# Side-chain swaps in a minibinder against an integration host factor-like protein

An arginine projected from a helix of the target and met a tyrosine of the binder, at a site rich in basic side chains. The target was the integration host factor-like helix-two turn-helix domain-containing protein of an Actinomycetota bacterium, and its partner was a helical minibinder of 91 residues.

Target sequence: MGAPPHLSLEERRAALAKAAHSRKLRAEFKAEVKAGKKHWLDAFSSETDAIRKMRVKELLQSLPGIGEVRAMSLLERAGISHSRRIQGVGKSQYESLLRILKEDA

Starting binder sequence: DAEGDISMLRENAAGRSRRELADGLVDFFDYINSGLTRAELAEMRRRYGGMSMRQLYEVLRQRAEDLLYLDLSPDERRELRRVLRRIRRQL

Predicted complex (target, then binder):
Amino acid sequence: MGAPPHLSLEERRAALAKAAHSRKLRAEFKAEVKAGKKHWLDAFSSETDAIRKMRVKELLQSLPGIGEVRAMSLLERAGISHSRRIQGVGKSQYESLLRILKEDA
Amino acid sequence: DAEGDISMLRENAAGRSRRELADGLVDFFDYINSGLTRAELAEMRRRYGGMSMRQLYEVLRQRAEDLLYLDLSPDERRELRRVLRRIRRQL
């Protein structure tokens, strides 16, 4: 029986608090994109670690009418891995996503 | 919301090889934390890379159980419980 990583109780609580904060930041950003208050491309210039570590698939699902299946299809068409993080997407790749989204509109 | 968390945990629980699961748990650890250094990530890769399949599933279970303390939507809670049942069957 293997044990999980050894963290003190205080370290576990701190890690959970950081995770909760990261989730709040991501949720707020995605809500702003969904409401039209931010453009989804703003994620790619974000300095917020929680946003930079978000998967592109997760970002795309914040757009109106885009669920998981369609998000995966868009990523495949752009040549982007389904697990790709925002921080790992180059300019040519997010420009391809933008072009593909415009063609589908 | 915990949609990204649950999605990653579901992927990790979907019958991966030992190496794939170890890598996926590092990716999850990186996703849920902020400010990790390259040295911290390298240490996690070494630690999880040295674990047995059973040890890795124990870590996965704990990470999924950590989410039960969140204020999840009914759909999120239902999906998380399905993921936990799948993980527990491996233990």

That pair was target Arg26 and binder Tyr31. Each round below made one or two swaps in the binder and compared the result with the parent sequence, meaning the best design up to that point. All structures and outcomes were predicted by computer, and none was checked by experiment.

## Round 1: Tryptophan in place of Glu11

Tryptophan in place of Glu11 was predicted to be very harmful. From the binder's first helix, the glutamate had formed salt bridges with target Arg55 and Lys57. A bulky, neutral indole cannot balance those charges, which may explain why the variant could not be placed reliably on the target.

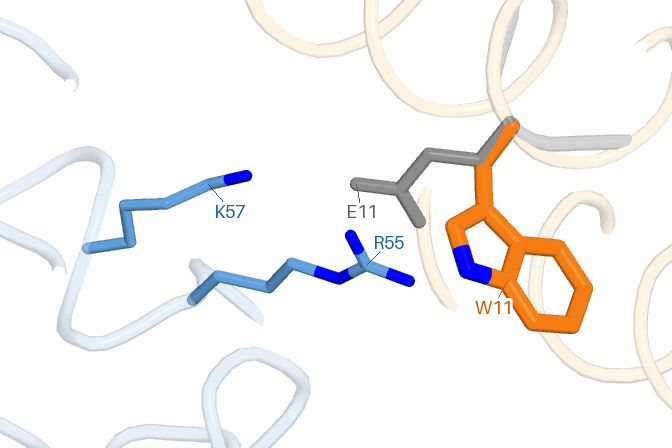
Tryptophan (orange) in place of Glu11 (gray), laid onto the parent's pose, with target Arg55 and Lys57 (blue). In every panel, a dashed line is a polar contact in that particular model; a bond that most other predictions lack is treated as absent in the text.

## Round 2: Leucine in place of Glu11, tyrosine in place of Gly35

With leucine at position 11 and tyrosine at 35, the design ranked far worse, and its binding mode was uncertain. Leucine could not replace the glutamate's salt bridges. Gly35, in a binder loop, had made a backbone hydrogen bond to target Asp49, and a larger residue may have strained that turn. The two effects could not be separated.

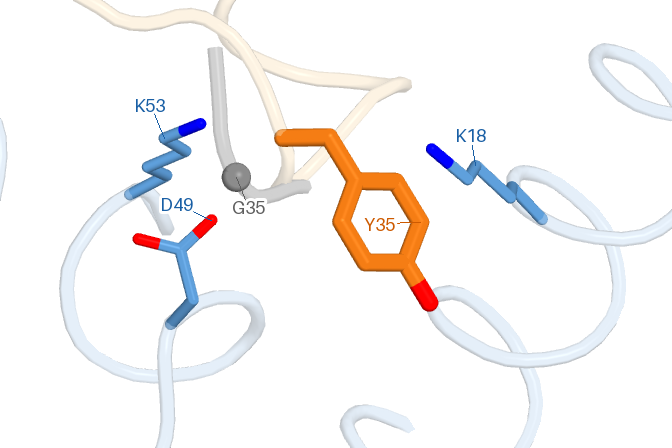
Tyrosine in place of Gly35, overlaid on the parent's pose, with target Lys18, Asp49 and Lys53.

## Round 3: Alanine in place of Met8

Alanine in place of Met8 was expected to reduce affinity. This first-helix methionine had rested against target Arg55, whereas alanine made no lasting contact. Nearby binder Glu11 also lost its bridge to target Lys57, suggesting that methionine helped seat the helix. New contacts from binder Asn33 and Ser34 evidently did not compensate.

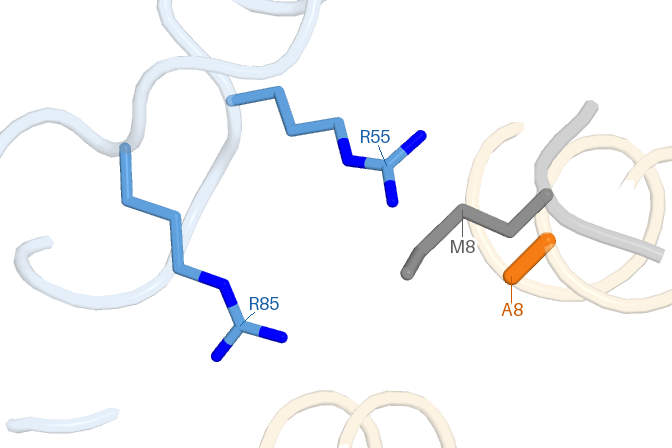
Alanine in place of Met8, with target Arg55 and Arg85.

## Round 4: Alanine in place of Tyr31

The predicted effect of alanine at position 31 was strongly negative. Tyr31, on the binder's second helix, had lain against target Arg26 and Arg85 and hydrogen-bonded to target Arg26 and Glu58, with a further backbone bond to Arg26. A methyl group could supply neither the ring's surface nor its hydroxyl, and no dependable complex emerged.

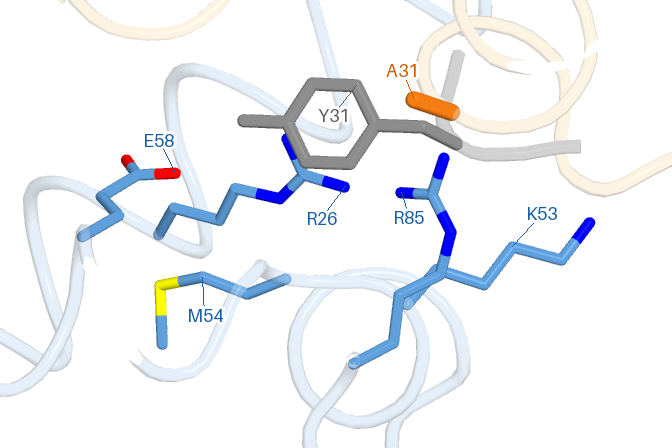
Alanine in place of Tyr31, with target Arg26, Glu58 and Arg85.

## Round 5: Valine in place of Tyr31

Valine at the same position was far inferior by the score, and left the binder's placement unresolved. Although hydrophobic, valine is short and branches close to the backbone. It probably could not reach along target Arg26 as the ring had, and it offered target Glu58 no hydrogen bond.

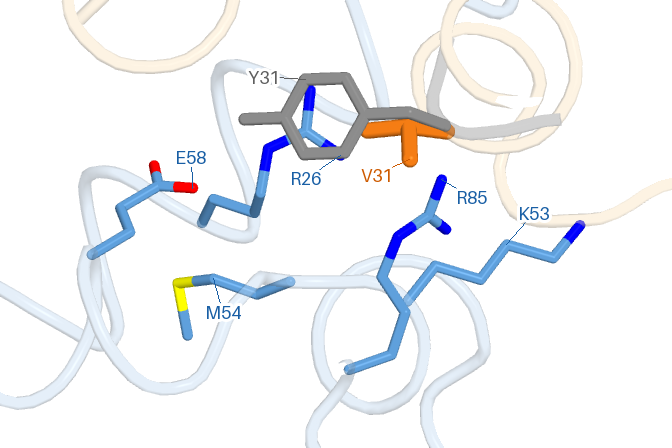
Valine in place of Tyr31, laid onto the parent's pose, with target Arg26, Glu58 and Arg85.

## Round 6: Leucine in place of Asp30

Leucine in place of Asp30 was expected to reduce affinity sharply. The second-helix aspartate had leaned on target Lys53 and formed salt bridges with both it and target Arg85. The variant had no trustworthy arrangement on the target, plausibly because a hydrocarbon now faced two cations.

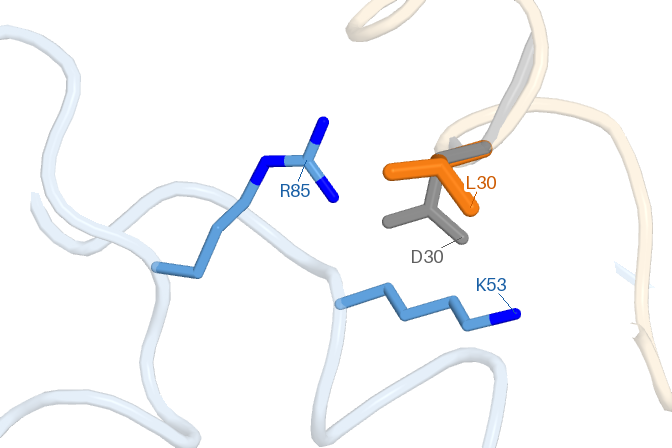
Leucine in place of Asp30, overlaid on the parent's pose, with target Lys53 and Arg85.

## Round 7: Glutamate in place of Gln55

Glutamate at binder position 55 was predicted to be harmless, but brought no gain and was not kept. The glutamine, on the fourth helix, had only grazed target Met1, and glutamate found no regular partner. Binder Arg63 came near the like-charged target Arg12 without evident cost.

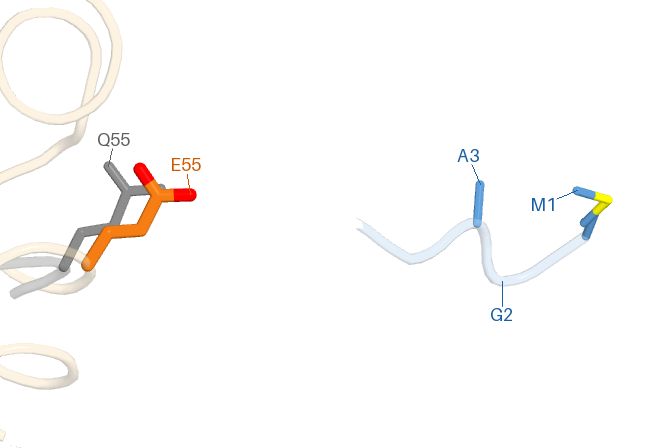
Glutamate in place of Gln55, with target Met1, Gly2 and Ala3.

## Round 8: Glutamine in place of Tyr31, arginine in place of Asn33

Glutamine at 31 together with arginine at 33 ranked far worse, yielding no reliable complex. Glutamine can form hydrogen bonds but lacks tyrosine's flat ring. In the adjoining loop, Asn33 had made a backbone hydrogen bond to target Lys53, and arginine there added positive charge near a basic surface. Either swap could have been responsible.

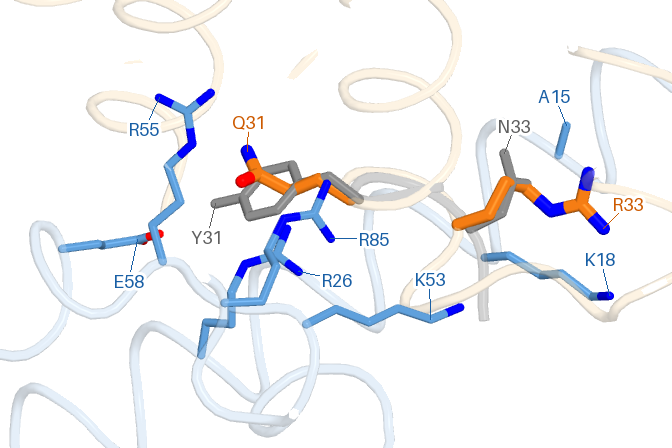
Glutamine in place of Tyr31 and arginine in place of Asn33, laid onto the parent's pose, with target Lys18, Arg26, Lys53 and Glu58.

## Round 9: Proline in place of Ser34

Proline in place of Ser34 was expected to enhance affinity greatly. The loop serine had touched only target Asp49. Proline nestled among target Ser22, Asp49, Ala50 and Lys53, and made a backbone hydrogen bond to Lys53. Its ring probably filled this recess while stiffening the loop.

Binder Asp66 also gained a salt bridge with target Arg12. Binder Asn33 and Gly35 gave up their backbone bonds, and binder Asp5 its packing against target Arg23. This variant became the parent sequence.

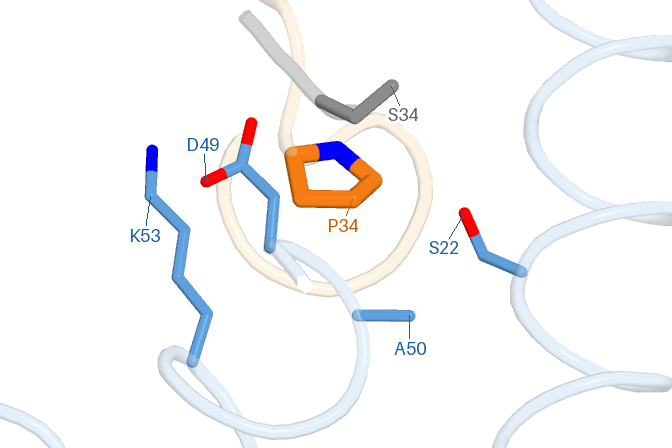
Proline in place of Ser34, with target Ser22, Asp49, Ala50 and Lys53.

## Round 10: Arginine in place of both Glu11 and Glu58

Arginines at binder positions 11 and 58 were predicted to be very harmful, and the docking became uncertain. The first put a positive charge where target Arg55 and Lys57 had met a negative one. The binder's Glu58, on the fourth helix, had merely brushed target Met1 and Gly2, so repulsion at 11 was the likelier cause, though it was not tested alone.

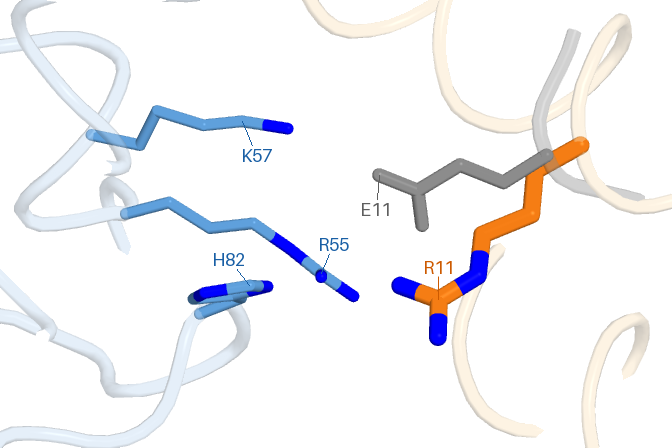
Arginine in place of Glu11, with target Arg55, Lys57 and His82.

## Round 11: Alanine in place of Leu70

The variant with alanine at position 70 was superior by the score. Leu70, in a binder loop, had pressed against target Arg23, which alanine scarcely reached. Binder Asp5 and Leu67 now packed against that arginine, although binder Arg10 lost its salt bridge with target Glu68. The smaller side chain may have let its neighbours settle closer. The swap joined Pro34 in the parent sequence.

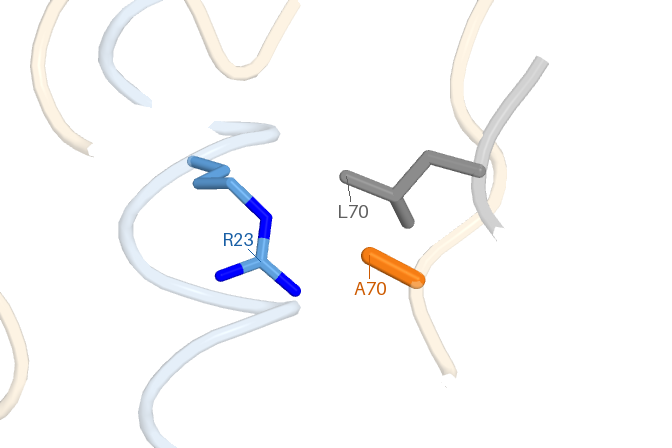
Alanine in place of Leu70, with target Arg23.

## Round 12: Arginine in place of Gly4, histidine in place of Ile32

Arginine at 4 and histidine at 32 had a strongly negative predicted effect, leaving no well-defined complex. Gly4, on the first helix, had lightly touched target Glu58, while Ile32, on the second, had made a backbone hydrogen bond to target Ser22. Crowding at either position was conceivable, but neither swap was isolated.

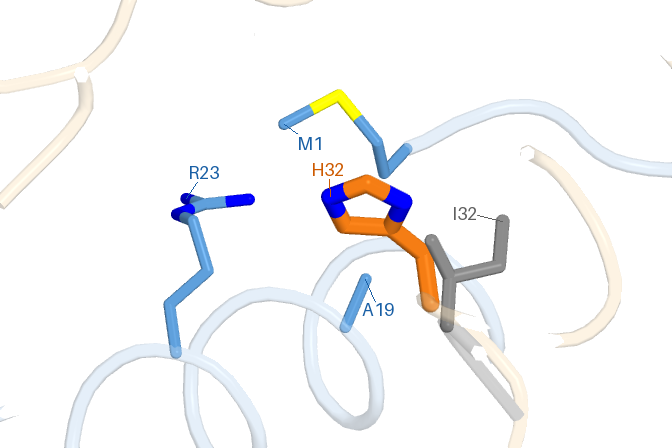
Histidine in place of Ile32, with target Met1, Ala19 and Arg23.

## Round 13: Phenylalanine in place of Glu11

Phenylalanine at position 11 ranked worse. The salt bridges to target Arg55 and Lys57 disappeared, and the ring found no stable contact. Target Arg26 also lost a salt bridge with binder Asp5 and a hydrogen bond with binder Tyr31, though binder Ile32 gained contact with target Ala19. Every variant lacking Glu11 had fallen behind, consistent with a need for negative charge there.

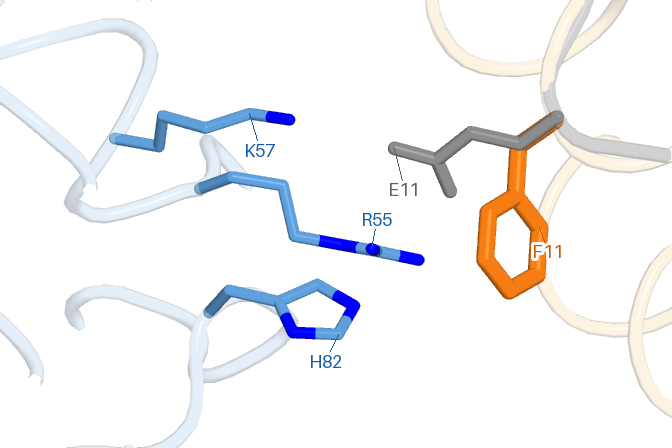
Phenylalanine in place of Glu11, with target Arg55, Lys57 and His82.

## Round 14: Aspartate in place of Phe29, glutamine in place of Tyr69

Aspartate at 29 combined with glutamine at 69 was predicted to be helpful. Neither position, on the second and fourth helices respectively, engaged the target consistently before or after. The only new contact was between binder Ile32 and target Ala19, so the contacts left the gain largely unexplained. Added negative charge may have suited the basic site, but neither swap could be credited alone. Both entered the parent sequence.

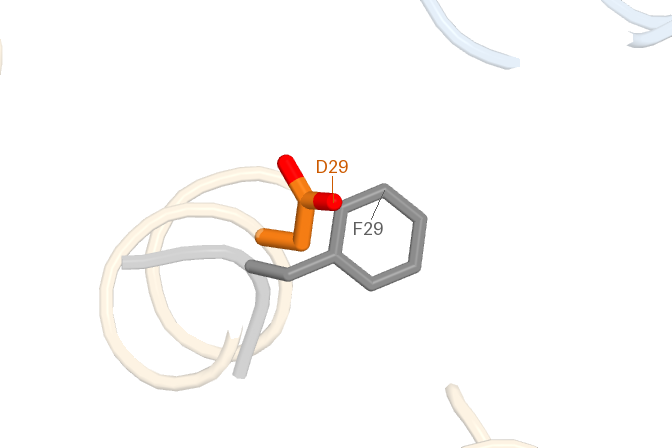
Aspartate in place of Phe29, with no target residue close enough to be drawn.

## Round 15: Phenylalanine in place of Tyr31

Phenylalanine in place of Tyr31 was inferior by the score. In this parent, tyrosine had packed against target Arg26 and Met54. Phenylalanine lay against target Arg26 and Lys53, but the hydrogen bonds to target Arg26 and Glu58 were gone. Binder Ile32 and Pro34 also lost contacts with target Ser22. The penalty was milder than with alanine or valine in the earlier parent, suggesting that ring and hydroxyl each contributed.

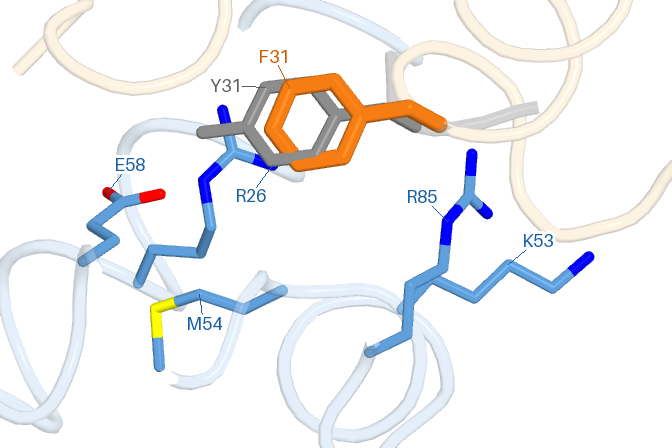
Phenylalanine in place of Tyr31, with target Arg26, Lys53, Met54 and Glu58.

## Round 16: Tyrosine in place of Arg47

Tyrosine at position 47 ranked about the same, and the parent sequence was retained. From the binder's third helix, both arginine and tyrosine rested on target Pro4 and Pro5. These prolines apparently needed a surface to lie against more than a particular charge.

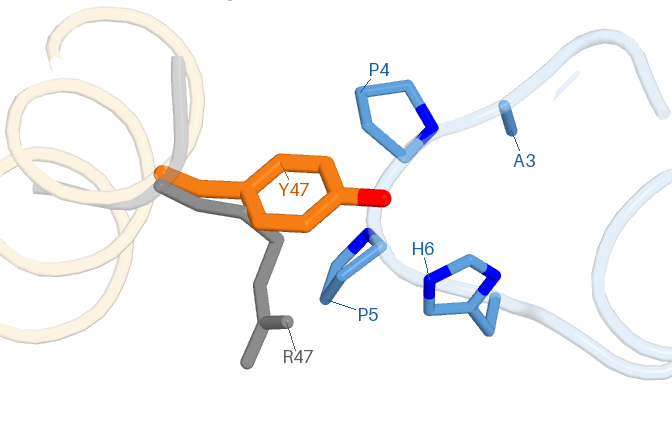
Tyrosine in place of Arg47, with target Ala3, Pro4, Pro5 and His6.

## Round 17: Aspartate in place of both Tyr31 and Leu36

Aspartates at positions 31 and 36 were expected to reduce affinity severely, and no convincing complex was modelled. The first removed the ring and hydroxyl that had engaged target Arg26, Met54 and Glu58, and risked repelling that glutamate. The second replaced a loop leucine that had only skimmed target Lys53. Earlier rounds suggested that losing tyrosine was enough, although the swap at 36 may have contributed.

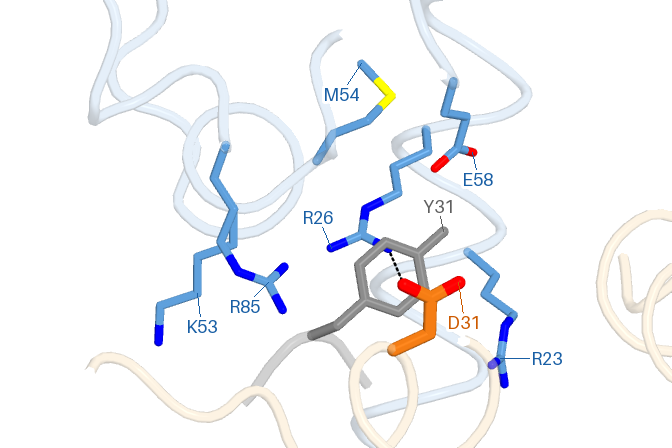
Aspartate in place of Tyr31, with target Arg26, Met54 and Glu58.

## The final design and what the target favored

The best design came from round 14 and ranked far better than the start, with a confidently predicted interface. It carried aspartate in place of Phe29, proline in place of Ser34, glutamine in place of Tyr69 and alanine in place of Leu70.

Final binder sequence: DAEGDISMLRENAAGRSRRELADGLVDFDDYINPGLTRAELAEMRRRYGGMSMRQLYEVLRQRAEDLLQADLSPDERRELRRVLRRIRRQL

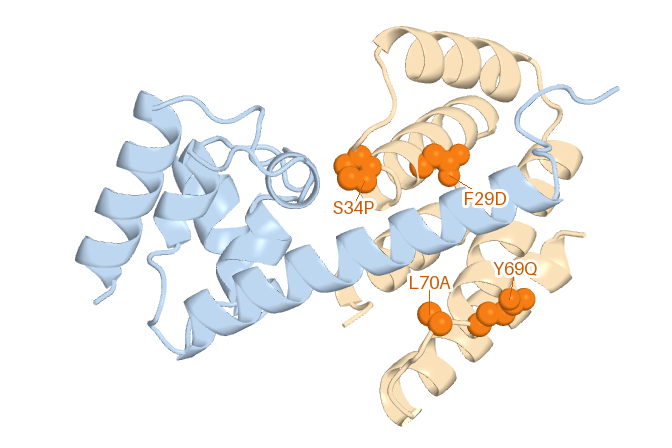
The final complex, with the target pale blue, the binder pale orange and the side chains that differ from the start as orange spheres.

The predictions favored a binder built around Tyr31, its ring against target Arg26 and its hydroxyl available to target Glu58. They also favored acids that each met two basic target residues: Asp30 for Lys53 and Arg85, and Glu11 for Arg55 and Lys57. For packing, they preferred methionine at binder position 8, proline at 34 and a small residue at 70, beside target Arg23. Aspartate at 29 and glutamine at 69 were supported only as a pair, while positions 47 and 55 each tolerated the one alternative tried.

By the same predictions, a designer should avoid replacing Tyr31, even with phenylalanine, trimming Met8 to alanine, or giving up the negative charge at 11 or 30. Basic as the site was, it did not reward acids everywhere: it favored carboxylates facing its paired cations, with an aromatic ring and a proline fitted alongside.